Interviewer: How does a nanobody grip a largely helical surface where greasy side chains lie among charged ones? The target is a DUF2203 domain-containing protein from a Gemmatimonadota bacterium.

Its sequence is: MEPTHQPFTPASASRTLPLVSRIVLEAIELKREWRAAIHRFELLQVEADTGAESAAAREARRDAEGLAGRIDGCLEELAQVGCRMRDLERGLVEFPAELEGRPVLLSWQVGESEVAHWYEREDGPTERRPLDDLFALWGS

The starting nanobody is: EVQLVESGGGLVQAGGSLRLFCAASGFTLSFYTMAWLRQAPGKRREWVALIKFDGSTDYADSVKDRFTISRDNAKNTVSLQMNSLKPEDTAIYFCARSLFMSYTLWGQGTQVTVSS

Folding the sequences together gives this model.
């Protein structure tokens, strides 16, 4: 499935949030389970005398691999919406947008009620600014 | 405690080969996507190759069929076999751990210089 080719507005990005927020929350929970499966594997390998993987260790490895695949599926679903997970740990998503004809990124983080921040495409999420700044840039 | 250390860089003639190694400590590298990136002087860092947790691999077009990424789970290492080297391959090569589209750990890099 191809991503959208049209840039988002704050309103159109915010309209995706019922779907986007569910995908992000699922990915976050899957990551917690993935980390737990890895920890189970590593504990079992510490206990092994021979270094060979026991049946329980192989099961934990398979669980972790399956969870990783499901997380990748969540990322693909976001891409189908037209947005991209930028930081899974923080639950931060970016939406391609335009500001006076140049590409920028709108951003949303878990816990925010709407898409109300942005940053330059070449910057990172540490440069996130409220859209109030966006009005000042355009209203000159 | 958690770190990546690259080795195997050096000077080689064009058409030659080198093998780079990346040793991981403090984590089990086979659960992650591991990648090699490179940065030539004055240029942006670029992706070269990756190996996913399931063992599948992918390569930048510029190195496809010349470079091979592989993993040794017993030694907790990833390596990059570089064949048919060109002067354009001259760069600092970095090993990186990726966690779902984010690079979360970097090595210090190893210099590869390909002379004509």
């Amino acid at each position: 499935m191809e991503p959208t080719h049209q840039p988002f507005t704050p309103a159109s990005a915010s309209r995706t949030l019922p779907l986007v927020s569910r995908i992000v929350l699922e990915a976050i929970e899957l990551k917690r389970e993935w980390r737990a499966a890895i920890h189970r594997f590593e504990l079992l390998q510490v206990e092994a005398d021979t270094g060979a993987e026991s049946a329980a260790a192989r099961e934990a490895r398979r669980d972790a691999e399956g969870l990783a695949g499901r997380i990748d599926g969540c990322l693909e679903e976001l891409a189908q919406v037209g947005c991209r997970m930028r930081d899974l740990e923080r639950g931060l998503v970016e939406f391609p947008a335009e500001l006076e004809g140049r590409p920028v990124l709108l951003s949303w983080q878990v816990g925010e009620s709407e898409v109300a921040h942005w940053y330059e495409r070449e910057d990172g999420p540490t440069e996130r600014r409220p859209l109030d700044d966006l009005f000042a840039l355009w209203g000159s | 405690e958690v770190q990546l250390v690259e080795s195997g860089g050096g000077l080689v003639q064009a058409g030659g080969s080198l093998r780079l190694f990346c040793a991981a400590s403090g984590f089990t590298l086979s659960f992650y996507t591991m990648a090699w990136l490179r940065q030539a002087p004055g240029k942006r860092r670029e992706w070269v190759a990756l190996i996913k947790f399931d063992g599948s691999t992918d390569y930048a077009d510029s190195v496809k069929d010349r470079f091979t990424i592989s993993r040794d789970n017993a030694k907790n290492t990833v390596s990059l076999q570089m064949n048919s080297l060109k002067p354009e391959d001259t760069a600092i090569y970095f090993c990186a751990r990726s966690l779902f589209m984010s690079y979360t750990l970097w090595g210090q890099g190893t210099q590869v210089t390909v002379s004509s």

Designer: It has to cover nonpolar surface without burying charges that lack partners. These structures and binding effects, however believable, are computed rather than measured. Numbering is sequential along each chain, with no antibody scheme. Each round mutates the best design so far, called the reference, and is compared with it.

Interviewer: What does Y32I+K52R do to the binder?

Designer: Y32 in CDR1 rests against target W34, and K52 in CDR2 forms a salt bridge with target D72. The variant ranks far worse. No reliable pose emerges, so I can only infer that the aromatic ring, the lysine's fit, or both matter.

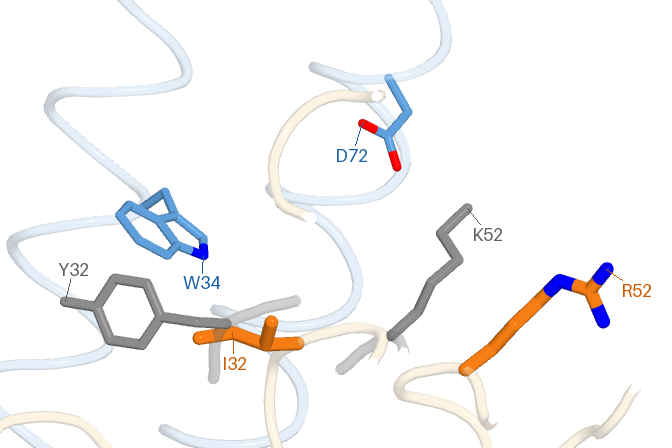
Y32I+K52R beside target W34 and D72, with old side chains gray, new ones orange and target residues blue. Each close-up shows one of several predicted models, with close polar atoms joined by dashes; a bond that most other predictions lack is treated as absent in the text.

Interviewer: And S30W, in CDR1?

Designer: S30 hydrogen-bonds to target R61. Computed binding goes down sharply, and the binder's placement becomes uncertain. Tryptophan probably fits poorly where a small hydroxyl meets the arginine.

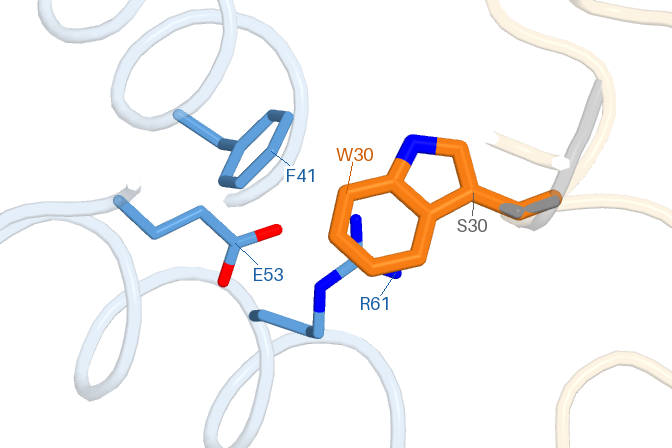
S30W laid onto the reference pose, near target F41, E53 and R61.

Interviewer: What about S30G+L99W+F100D?

Designer: Besides S30's bond to target R61, this involves CDR3, where L99 touches target K31 and W34, and F100 nestles among target W34, A68, I71 and L88. Predicted affinity decreases greatly. The pose shifts: G30 has no lasting contact, W99 takes over much of F100's patch, and D100 hydrogen-bonds to the backbone of target L88. Putting a charge in place of that ring is a plausible cost, though it isn't isolated.

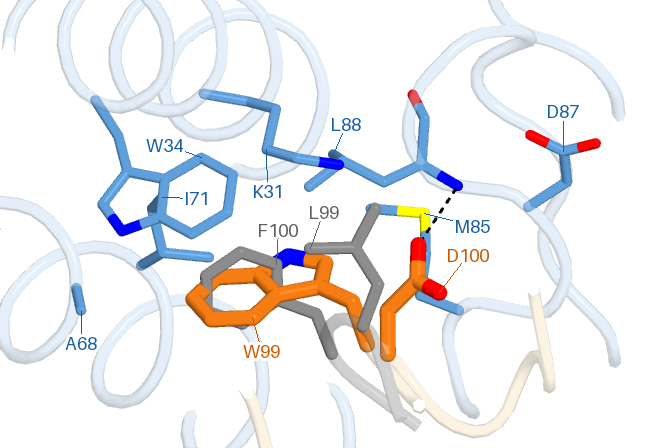
L99W+F100D with target residues including W34, A68, I71 and L88.

Interviewer: How does M101G fare?

Designer: M101 in CDR3 leans on target L75. The mutation is predicted to be helpful and enters the reference. G101 makes a backbone hydrogen bond to target R84, perhaps because removing the side chain lets the loop settle differently.

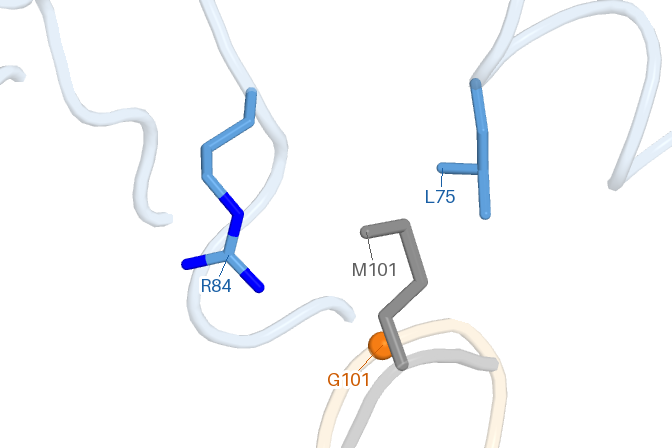
M101G with target L75 and R84.

Interviewer: What happens with F53E+L99G+S102T?

Designer: F53 in CDR2 lies against target E65 and A68, L99 against target K31 and W34, and S102 bonds to the backbone of target R86. This ranks worse. E53 sits near the like charge of target D72, G99 loses contact, and T102 only grazes target R86. Repulsion and lost packing may outweigh a new contact between F100 and target K31.

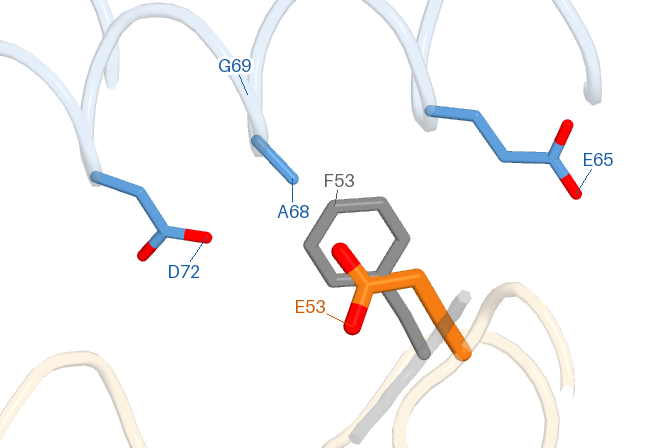
F53E with target E65, A68, G69 and D72.

Interviewer: And L99S+S102T?

Designer: Again L99 starts on target K31 and W34, and S102 on the target's R86 backbone. Predicted affinity increases, so both mutations carry forward. S99 hydrogen-bonds to target K31, T102 keeps the backbone bond, and F100 also reaches that lysine. A hydroxyl may suit its charged tip, although threonine could share the credit.

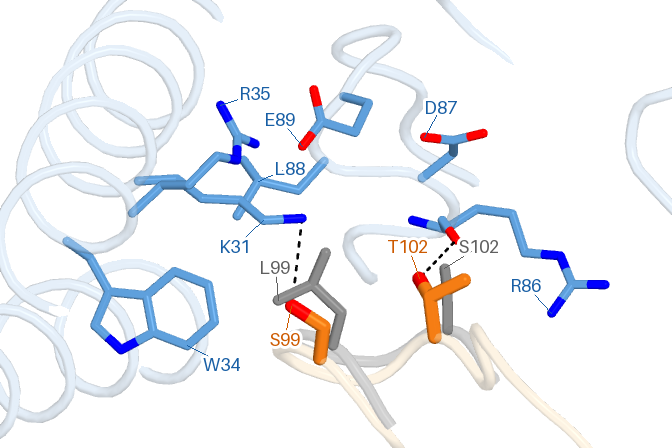
L99S+S102T with target residues including K31, W34 and R86.

Interviewer: What comes of F31Y+F53A+S99E?

Designer: Binder F31 in CDR1 sits among target I38, F41, R61 and A64. F53 touches target E65 and A68, and S99 bonds to target K31. Computed binding is about unchanged, and the reference stays. Y31 keeps its neighbours, adding target E65 and a backbone hydrogen bond with target W34. E99 forms a salt bridge with target K31 and touches W34. However, A53 hardly reaches the target, T28 loses its hydrogen bonds to target E42, and S30 switches from target R61 to E65. Gains and losses may cancel.

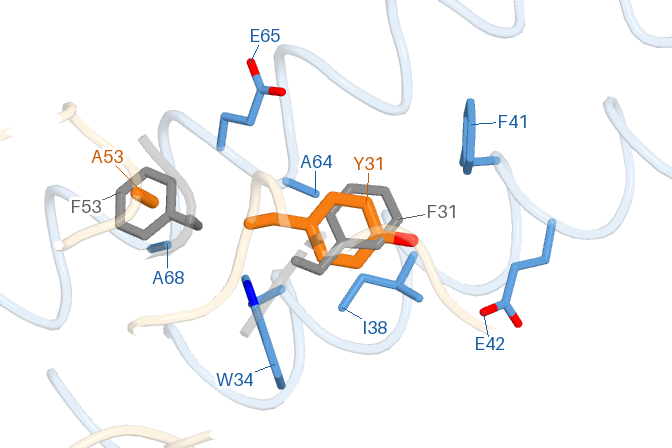
F31Y+F53A with target residues including W34, I38, F41, E65 and A68.

Interviewer: How about Y32F+K52F+F100L?

Designer: Y32 touches target W34, K52 pairs with target D72, and F100 contacts target K31, W34, A68, I71 and L88. By the model, this variant is far less likely to bind, and it has no dependable pose. Losing a hydroxyl, a positive charge or the ring at 100 could each contribute.

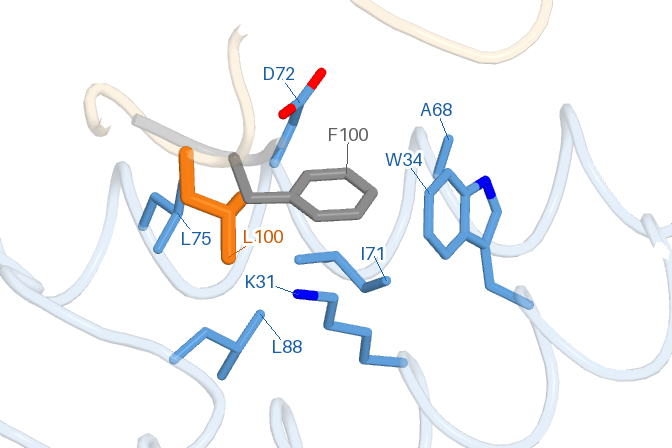
F100L laid onto the reference pose, with target residues including W34, A68, I71 and L88.

Interviewer: What does D54N change?

Designer: D54 in CDR2 has no persistent target contact. The mutation is predicted to be harmless, but brings no clear gain and isn't kept. N54 has no partner either, which suggests that this charge matters little.

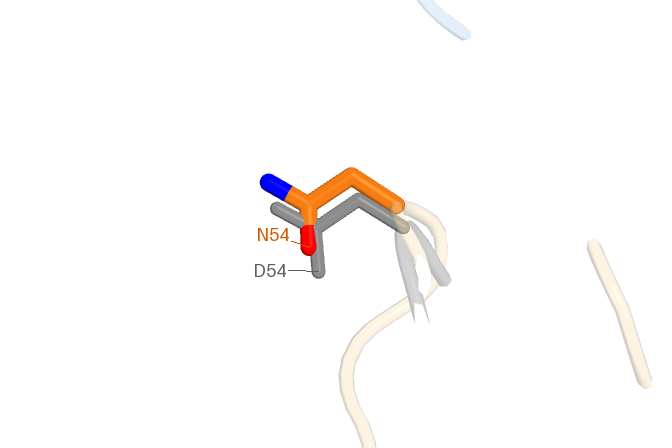
D54N, with no target residue close enough to draw.

Interviewer: And T33S+F53S+S99L?

Designer: T33 in CDR1 has no steady partner, F53 covers target E65 and A68, and S99 bonds to target K31. Computed binding goes down steeply. Neither new serine engages the target. L99 returns to target K31 and W34, while F100 loses that lysine. Undoing the earlier serine and shedding CDR2 packing may both cost something, and an indirect effect of T33S is possible.

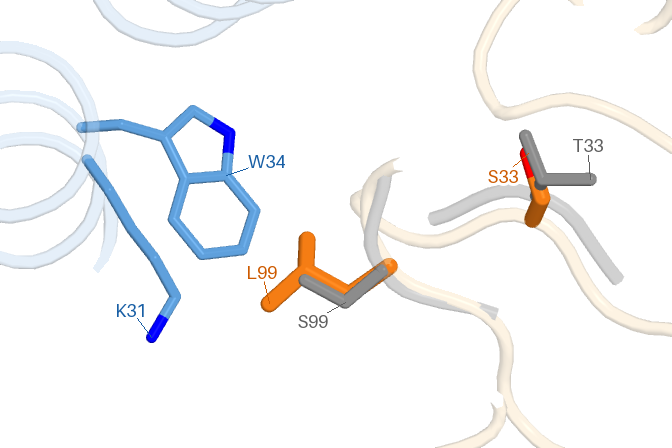
T33S+S99L with target K31 and W34.

Interviewer: What follows from F53R+S98D+T104D?

Designer: F53 rests on target E65 and A68, while S98 and T104 in CDR3 make no regular target contact. The variant ranks better and becomes the reference. R53 forms a salt bridge with target D72, and neither aspartate finds a target partner. A positive charge facing this acidic stretch is the likeliest explanation, but the aspartates could help indirectly.

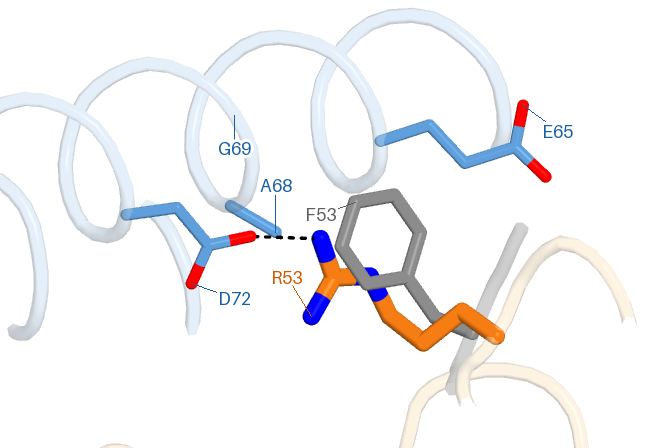
F53R with target E65, A68, G69 and D72.

Interviewer: What about S56G+T57A?

Designer: Neither CDR2 residue holds on to the target. Predicted affinity stays about level, and the reference is retained. The smaller replacements also make no lasting contact, so these hydroxyls seem dispensable.

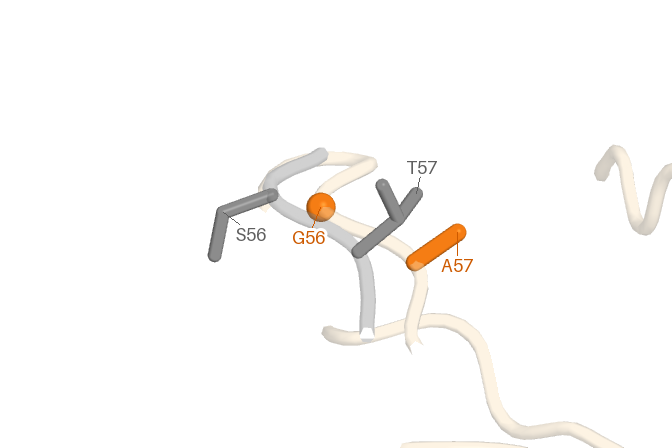
S56G+T57A, with no target residue near enough to show.

Interviewer: How does F27H+F31Y compare?

Designer: In CDR1, F27 just brushes target E42, and F31 lies among target I38, F41, R61 and A64. The pair is predicted to be very harmful. Both replacements keep those contacts, but S30 loses its bond to target R61, and framework R44 leaves target E122. The local contacts don't explain so large a drop, though altered loop shape might.

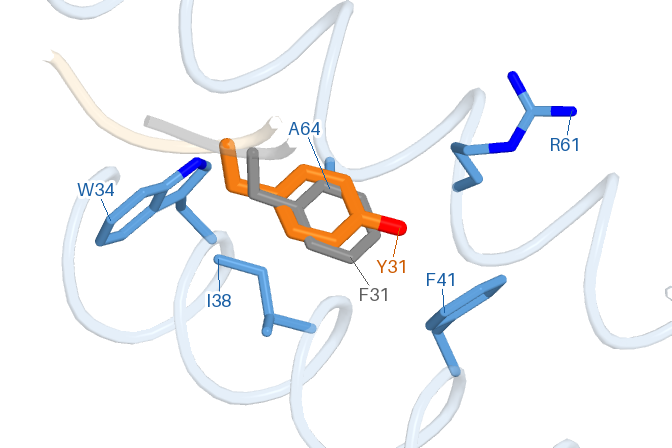
F31Y with target W34, I38, F41, R61 and A64.

Interviewer: And S30N+F31Y?

Designer: S30 bonds to target R61, part of F31's patch with I38, F41 and A64. This ranks far worse. N30 has no stable partner and Y31 misses target A64. T28 and R44 stop packing against target E42 and E122 respectively, though S99 gains a backbone bond with target K31. CDR1 may be seated less well. Tyrosine alone isn't established as the cause, since it also appears in a neutral combination.

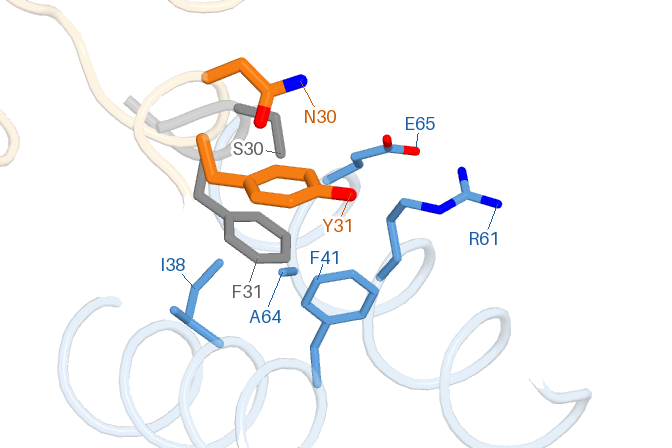
S30N+F31Y with target I38, F41, R61, A64 and E65.

Interviewer: What is the effect of F31A+Y32L+F100W?

Designer: F31 occupies that same patch, Y32 meets target W34, and F100 now touches target K31, W34, A68, I71 and L75. Predicted affinity decreases sharply. A31 reaches only target A64 and E65, while L32 still meets target W34. T28 abandons target E42 for F41 and R61, and S30 bonds to target E65. W100 keeps most of the packing and adds hydrogen bonds to target D72 and the L88 backbone. Those additions apparently cannot offset a rearranged CDR1, though tryptophan's own effect is unresolved.

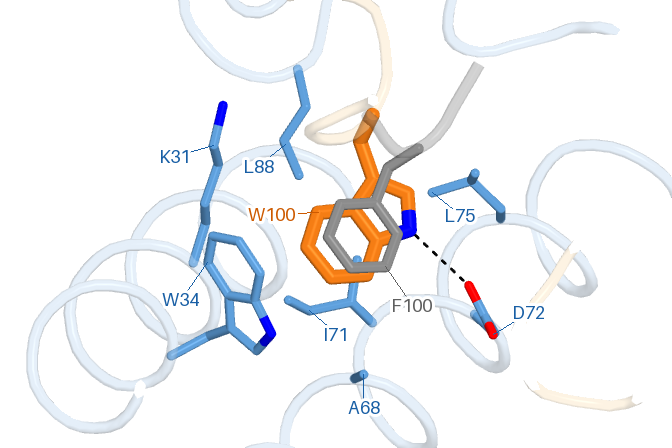
F100W with target residues including W34, I71, D72 and L88.

Interviewer: What does F31M do by itself?

Designer: The ring spans target I38, F41, R61 and A64. With methionine, computed binding goes down. M31 retains only target I38 and R61, T28 shifts its packing from target E42 to F41, and S30 loses its bond to target R61. A flexible chain probably fills this broad patch less well than a flat ring.

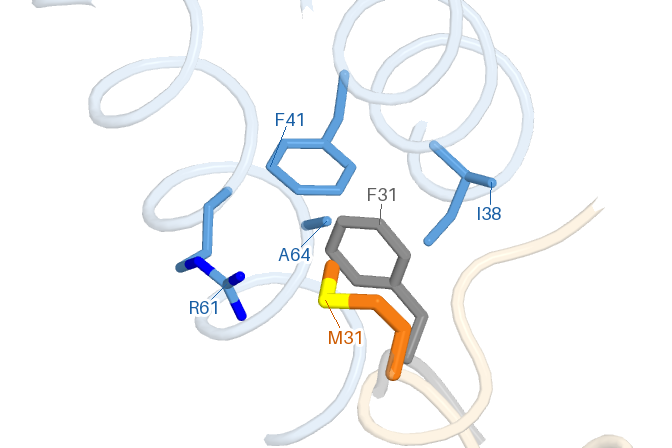
F31M with target I38, F41, R61 and A64.

Interviewer: And S99R+G101E?

Designer: S99 bonds to target K31, while G101 by now only skims target R84 and R86. The model makes this variant less likely to bind. R99 touches target W34 and forms a salt bridge with E89, but approaches the target's positive R35. E101 pairs with target R84 and touches L75, while F100 loses target K31. Repulsion, lost packing or reduced loop flexibility may outweigh the new salt bridges.

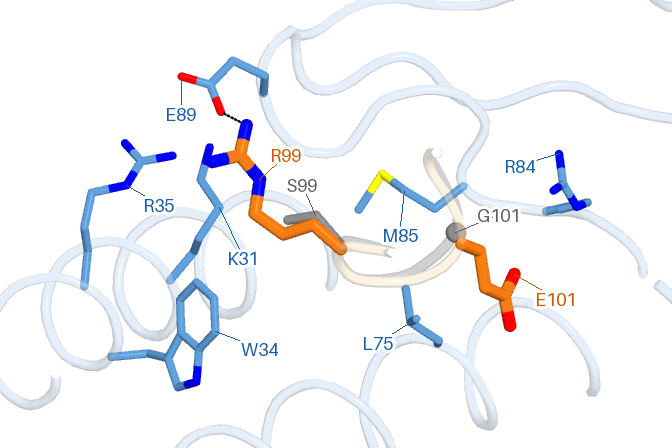
S99R+G101E with target residues including K31, R35, R84 and E89.

Interviewer: Which design ranks best overall?

Designer: The one carrying F53R+S98D+L99S+M101G+S102T+T104D. It ranks far better than the start, and its interface is predicted with confidence.

Its sequence is: EVQLVESGGGLVQAGGSLRLFCAASGFTLSFYTMAWLRQAPGKRREWVALIKRDGSTDYADSVKDRFTISRDNAKNTVSLQMNSLKPEDTAIYFCARDSFGTYDLWGQGTQVTVSS

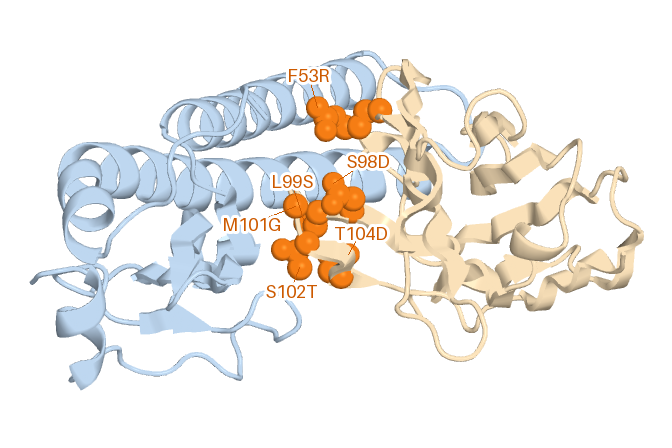
The whole final complex, with the target pale blue, the binder pale orange and side chains that differ from the start as orange spheres.

Interviewer: So what does this target want from a binder?

Designer: The predictions favor aromatic anchors: F31 against target I38, F41, R61 and A64, Y32 against target W34, and F100 against target K31, W34, A68, I71 and L75. Of these, only position 31 is tested alone.

Around them, they favor small hydroxyl side chains, with T28 bonding to target E42, S30 to target R61, S99 to target K31 and T102 to the target's R86 backbone. Glycine is preferred at 101, and framework R44 rests on target E122. Target D72 suits a positive partner, K52 at the start and R53 in the final design.

They argue against bulk at 30, removing the anchor rings, and placing like charges near target D72 or R35. Positions 54, 56 and 57 appear tolerant of the modest changes tried. A new hydrogen bond or salt bridge is worth having only if it outweighs what the mutation disturbs elsewhere.